# Nanobody design against a Nannocystis slr1659 superfamily regulator

The target is an slr1659 superfamily regulator from Nannocystis sp., possibly a single domain of it.

Target sequence: MEVRETEAVVRFSPETATVYFSGALRLANVKAYDNVAKLLHAAAAQVGEQPLVLDFKELKFLNSSGITALSLFVVGARKAGKPQLKLVGSKATAWQQKSLANFQMLWKEVPLVIE

Starting nanobody, numbered sequentially: DVQLVESGGGLVQAGGSLRLSCAASGFSKNVLIEYWGRQAPGKGREWVSGISREEGRTAYASSVKGRFTISRDNAKNTLYLQMNNLKPEDTALYYCVKGPFIIFDEDEDADDYHYWGQGTQVTVSS

Structure prediction before any mutation:
Amino acid sequence: MEVRETEAVVRFSPETATVYFSGALRLANVKAYDNVAKLLHAAAAQVGEQPLVLDFKELKFLNSSGITALSLFVVGARKAGKPQLKLVGSKATAWQQKSLANFQMLWKEVPLVIE
Amino acid sequence: DVQLVESGGGLVQAGGSLRLSCAASGFSKNVLIEYWGRQAPGKGREWVSGISREEGRTAYASSVKGRFTISRDNAKNTLYLQMNNLKPEDTALYYCVKGPFIIFDEDEDADDYHYWGQGTQVTVSS
Repeated sequence: MEVRETEAVVRFSPETATVYFSGALRLANVKAYDNVAKLLHAAAAQVGEQPLVLDFKELKFLNSSGITALSLFVVGARKAGKPQLKLVGSKATAWQQKSLANFQMLWKEVPLVIE
Repeated sequence: DVQLVESGGGLVQAGGSLRLSCAASGFSKNVLIEYWGRQAPGKGREWVSGISREEGRTAYASSVKGRFTISRDNAKNTLYLQMNNLKPEDTALYYCVKGPFIIFDEDEDADDYHYWGQGTQVTVSS
């Protein structure tokens, strides 16, 4: 499963149970992220009991609407009790340290790894 | 339209306490977190404390941890900040924010989902 935008790709790999984010996500509003949200929900349904990994290591930029869309997904997963999530980021990208910490405000035990 | 109105600011001596309130009216979309920021004279905005709407999970800036307590009354749609052991460096305009995430610094892009109060002044004399 894959969503291609002008400057970004979001791809789910069933083999690694991982959604890979790459490039720059700058969509106009939260509605514009609907296809990304659909990919995330489909990936969540497909991983079953395995944690779904959200890998941001190659994502150079994520705008406010993107952070909002991901926040809504994280809250939804928390409320449903599935899937378990794991967030992976990069030390090389300044936005990730603060923005990914916001997800732990929404879900206390969500694992976050900065590499 | 969403309106956030802060109250409870004032002049207090160092070591004193104040309790700030942020009353909200109107419908707000995609609000997941509510928080307090502050802005001292001639300084940029600084995040102080936040609380998640559904789980009530709290977080604090290191400069206020142990002295300030954030809380929310869902029935009154009101956010609170209890400020104890106040110091002169706490002097600032305190404002509440509601939105999907915490804006820690002023370098954020345009956002249709953050709602901002006008602030209440807190002045701590030595």

All structures and binding outcomes here are computed predictions, not laboratory measurements.

## Step 1: Arg57His, Phe101Tyr and Ile102Gly

The binder's Arg57 touches target Gln104, Met105 and Lys108, its Phe101 meets target Ser64, Ile67 and Asn102, and its Ile102 contacts target Asn102 and Met105. With all three replaced, the design is expected to be a weaker binder, so the starting sequence stays. Tyr101 and His57 form hydrogen bonds, but positions 57 and 102 stop packing against target Met105. That loss may outweigh the gains, though no replacement is isolated.

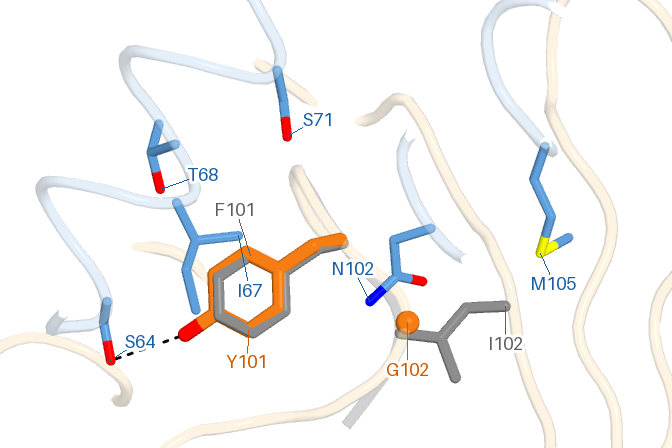
Phe101Tyr and Ile102Gly near target Ser64, Asn102 and Met105, with old side chains gray, new ones orange and target residues blue. The close-ups each come from a single predicted structure, whose polar contacts are dashed; a bond that most other predictions lack is treated as absent in the text.

## Step 2: Phe101His

Binder Phe101, in CDR3, rests against target Ser64, Ile67 and Asn102. Histidine here is expected to make a stronger binder, and this becomes the best design so far. It keeps those contacts and hydrogen-bonds to target Ser64 and Thr68, while binder Asp111 also gains a bond to Thr68. A polar ring probably suits these hydroxyl-bearing neighbours better than a purely hydrophobic one.

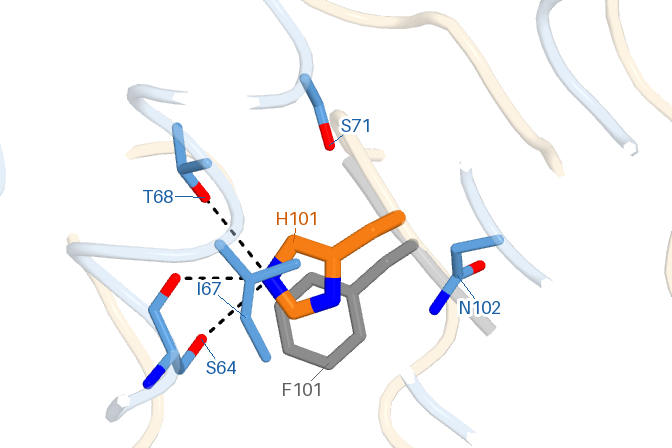
Phe101His among target Ser64, Ile67, Thr68 and Asn102.

## Step 3: Tyr113Pro

The binder's Tyr113 covers target Val30 and Thr68. The prediction for proline is a weaker binder, and tyrosine stays. Proline only grazes Val30, probably being too short to cover the patch, and may also constrain the CDR3 backbone.

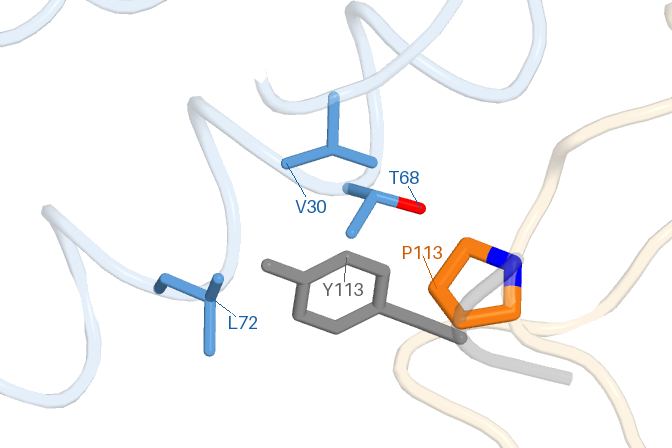
Tyr113Pro beside target Val30, Thr68 and Leu72.

## Step 4: Asp105Asn

Binder Asp105 forms a salt bridge with target Lys98. Predicted binding is about the same with asparagine, which is not carried forward. The neutral amide has no lasting target contact, suggesting that this bridge contributes little.

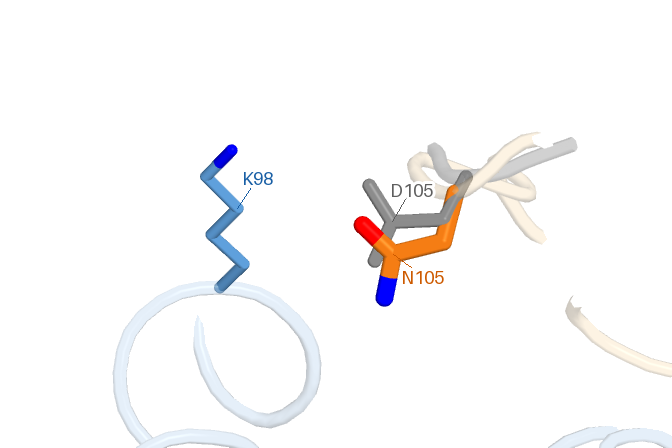
Asp105Asn near target Lys98.

## Step 5: Phe104Trp, Asp105Leu and Asp111Met

In CDR3, Phe104 and Asp105 contact target Lys98, while Asp111 touches target Val30 and Ser65 and hydrogen-bonds to Ser64 and Thr68. The combination is expected to be a much weaker binder and is dropped. Trp104 still meets Lys98, but Leu105 and Met111 make no stable contact. Since the Asp105 bridge appears dispensable in step 4, losing the Asp111 bonds is a plausible cause, though it is not tested alone.

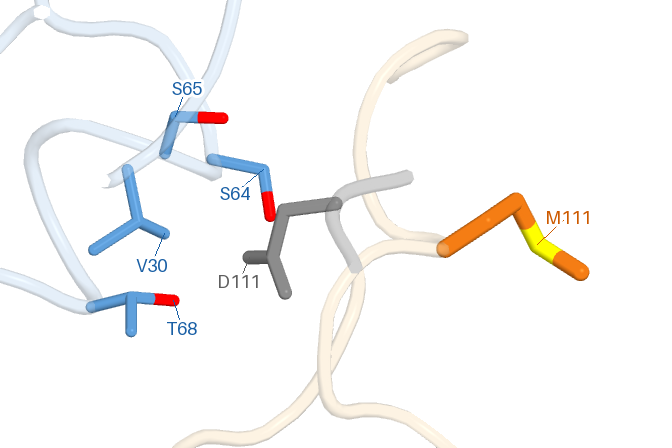
Asp111Met near target Val30, Ser64, Ser65 and Thr68.

## Step 6: Leu32Phe

Leu32, in CDR1, lies against the target's helical residues Ser71, Val75 and Leu106. A stronger binder is expected with phenylalanine, which joins His101 in the best design so far. The ring meets target Leu72, Val75 and Leu106, and probably fills this hydrophobic patch more fully. CDR2 contacts also rearrange, with binder Ser52 now resting on target Met105.

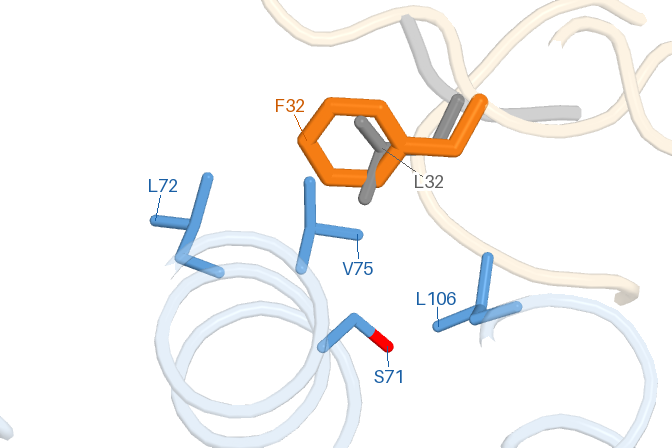
Leu32Phe among target Ser71, Leu72, Val75 and Leu106.

## Step 7: Tyr113Phe

This replacement removes the hydroxyl from binder Tyr113, which sits on target Val30 and Thr68. The result is expected to be a much weaker binder and is discarded. Phe113 retains only Thr68, and the nanobody shifts on the target. The hydroxyl may help position the ring, but it has no modelled hydrogen bond to the target that would explain so large a loss.

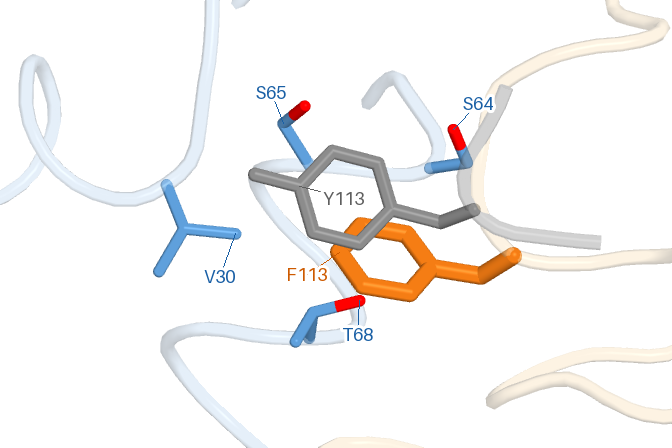
Tyr113Phe near target Val30 and Thr68, with the old binder laid onto the new pose.

## Step 8: His101Phe

Binder His101 hydrogen-bonds to target Ser64 and Thr68 and touches Ile67 and Asn102. Restoring phenylalanine gives a much weaker predicted binder, so histidine remains. Phenylalanine touches the same residues without the hydrogen bonds, which points to those bonds as histidine's advantage.

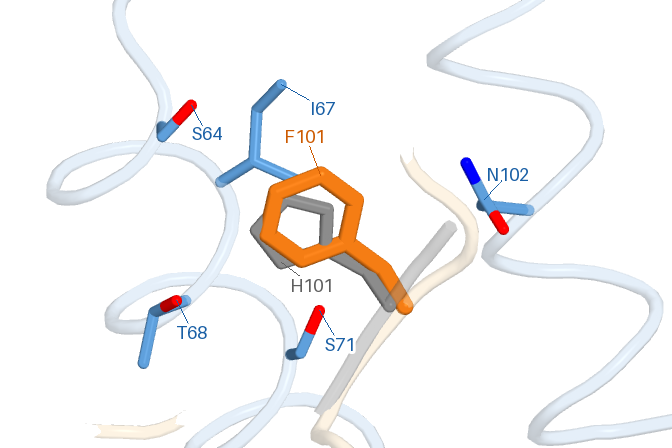
His101Phe among target Ser64, Ile67, Thr68 and Asn102.

## Step 9: Ile103Gln

Ile103 of the binder only brushes target Ser64. The glutamine variant is expected to bind about equally well and is not kept. It adds a hydrogen bond to Ser64, whose benefit may be offset by the cost of displacing water.

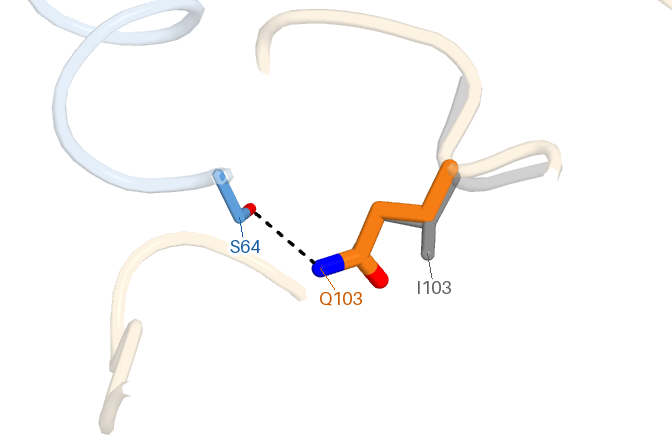
Ile103Gln beside target Ser64.

## Step 10: Asn30Tyr

Asn30, in CDR1, leans on target Leu72. Tyrosine leaves predicted binding essentially unchanged, and asparagine stays. The larger side chain still reaches only Leu72, so its bulk seems to add little.

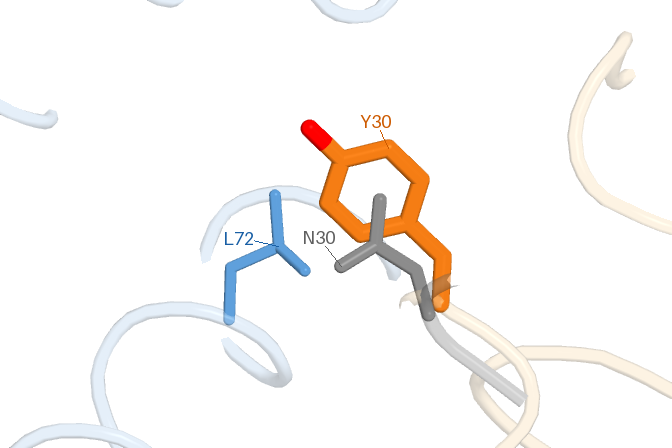
Asn30Tyr beside target Leu72.

## Step 11: Ser28Asp, Phe104Tyr and Glu106Pro

Binder Ser28 and Glu106 have no persistent target contact, while Phe104 lies along target Lys98. Together the replacements are expected to give a stronger binder, and all three enter the best design so far. Their own contacts are unchanged and do not explain the gain. Binder Asp109 and Asp111 engage target Ser64 more closely, perhaps because CDR3 settles differently, but no single replacement can be credited.

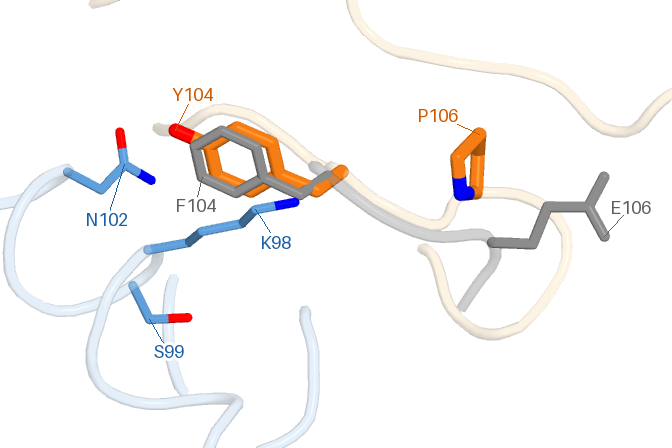
Phe104Tyr and Glu106Pro near target Lys98, Ser99 and Asn102.

## Step 12: Ile103Pro

Binder Ile103 makes only glancing contact with target Ser64. With proline, a much weaker binder is expected, and isoleucine is retained. Pro103 has no stable contact, and binder Asp109 loses its hold on target Asn63 and Ser64. Because glutamine is tolerated here, proline's restricted backbone probably distorts the loop.

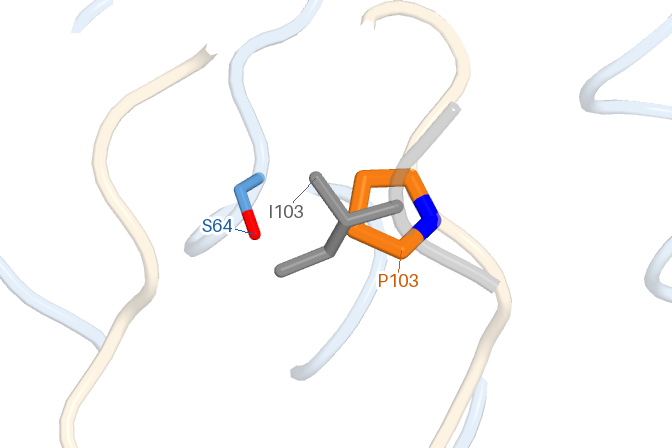
Ile103Pro near target Ser64.

## Step 13: His101Phe

In the updated binder, His101 still hydrogen-bonds to target Ser64 and Thr68 and touches Ile67. The reversion is expected to be a weaker binder and is set aside. Phenylalanine adds contact with target Asn102 but cannot form the hydrogen bonds, again the likely cause. Binder Asp109 also loses contacts.

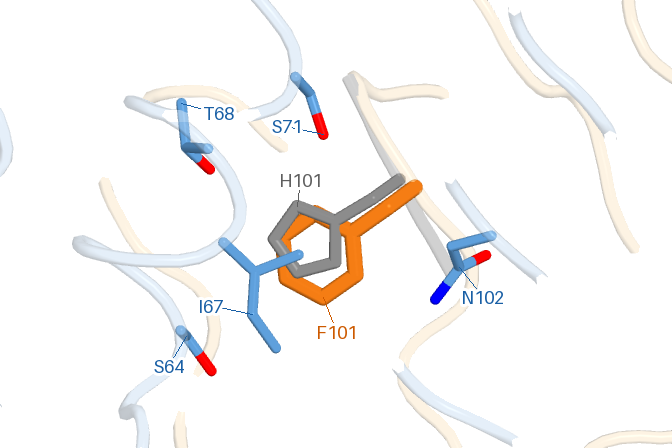
His101Phe beside target Ser64, Ile67, Thr68 and Asn102.

## Step 14: Tyr113Met

Methionine replaces binder Tyr113 over target Val30 and Thr68. Predicted binding weakens, so tyrosine stays. Methionine reaches both residues, so contact alone does not explain the loss. Taken with proline and phenylalanine, it suggests that the site prefers a ring and a hydroxyl together.

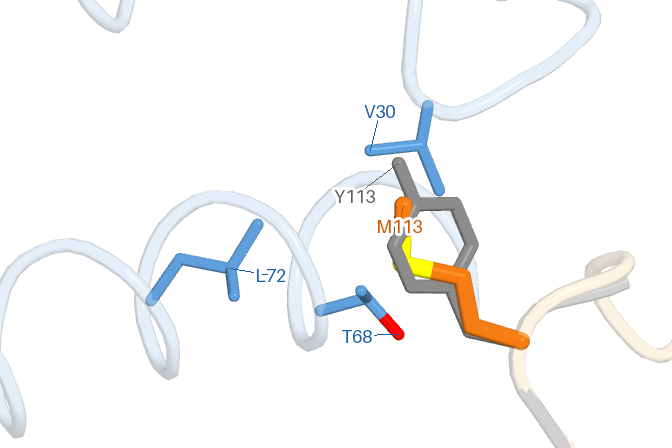
Tyr113Met beside target Val30, Thr68 and Leu72.

## Step 15: Glu55Arg

Glu55, in CDR2, forms a salt bridge with target Arg78, touches Leu106 and Trp107, and sits near the target's like-charged Glu109. Reversing its charge is expected to yield a weaker binder, and glutamate remains. Arg55 pairs with Glu109 but gives up the other contacts, which are apparently worth more.

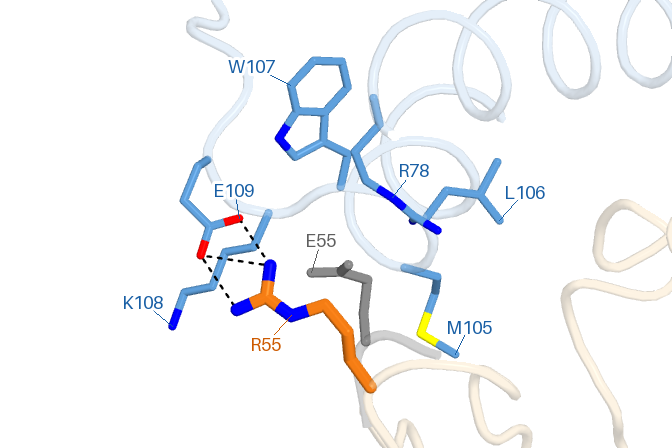
Glu55Arg among target Arg78, Leu106, Trp107 and Glu109.

## Step 16: Ser52Asp

Binder Ser52 nestles against target Met105 and hydrogen-bonds to its backbone. The aspartate variant is a weaker predicted binder and is not adopted. Asp52 hardly reaches Met105, and binder Glu55 loses its bridge to target Arg78. A larger, charged group that cannot donate a hydrogen bond probably fits poorly here.

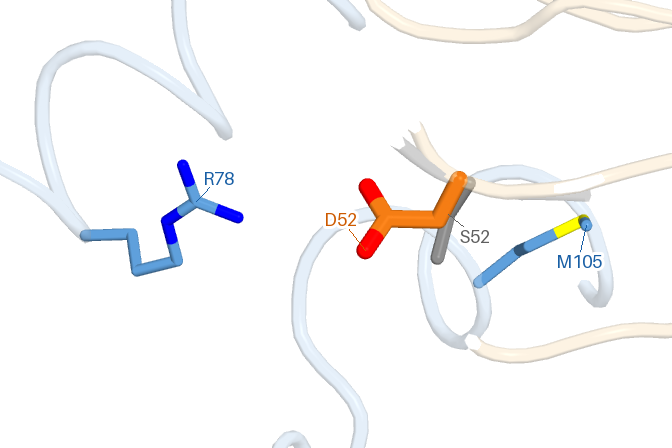
Ser52Asp near target Arg78 and Met105.

## Step 17: Ile51Leu, Glu55Arg and Ile103Leu

Binder Ile51 and Ile103 skim target Met105 and Ser64 respectively, while Glu55 pairs with target Arg78. This design is expected to be a much weaker binder and is dropped. Both leucines remain marginal contacts, and Arg55 bridges to target Glu109 while lying against the positive Arg78. Repulsion may contribute, but the leucines could also account for the greater loss than in step 15.

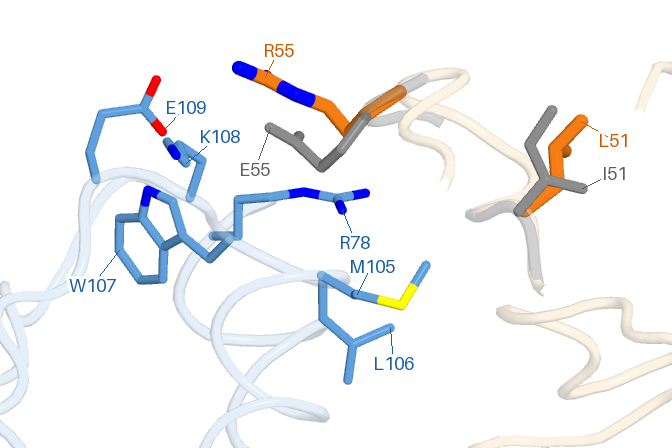
Glu55Arg and Ile51Leu near target Arg78, Met105 and Glu109.

## The resulting design

The best design overall comes from step 11 and carries Ser28Asp, Leu32Phe, Phe101His, Phe104Tyr and Glu106Pro. It is expected to be a much stronger binder than the starting nanobody.

Final sequence: DVQLVESGGGLVQAGGSLRLSCAASGFDKNVFIEYWGRQAPGKGREWVSGISREEGRTAYASSVKGRFTISRDNAKNTLYLQMNNLKPEDTALYYCVKGPHIIYDPDEDADDYHYWGQGTQVTVSS

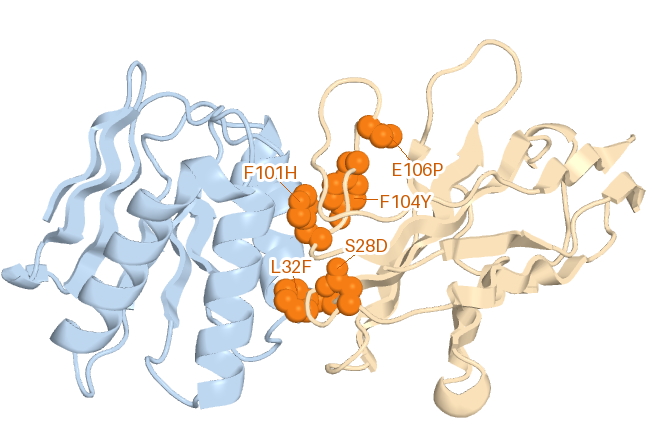
The final complex, with the target pale blue, the binder pale orange and side chains that differ from the start as orange spheres.

## What this target wants from a binder

Around target Ser64 and Thr68, the predictions favor hydrogen-bonding side chains: histidine at binder position 101 and, less certainly, aspartate at 111. They favor phenylalanine at 32 against target Leu72, Val75 and Leu106, and tyrosine at 113 over target Val30 and Thr68. In CDR2, they prefer a small serine at 52 beside target Met105 and glutamate at 55 facing target Arg78. Binder Asp28, Tyr104 and Pro106 are supported only as a group.

The predictions disfavor phenylalanine at binder positions 101 and 113, proline at 103 and 113, methionine at 113, aspartate at 52 and arginine at 55. They are indifferent to tyrosine at 30, glutamine at 103 and asparagine at 105, so an added or lost contact does not always matter.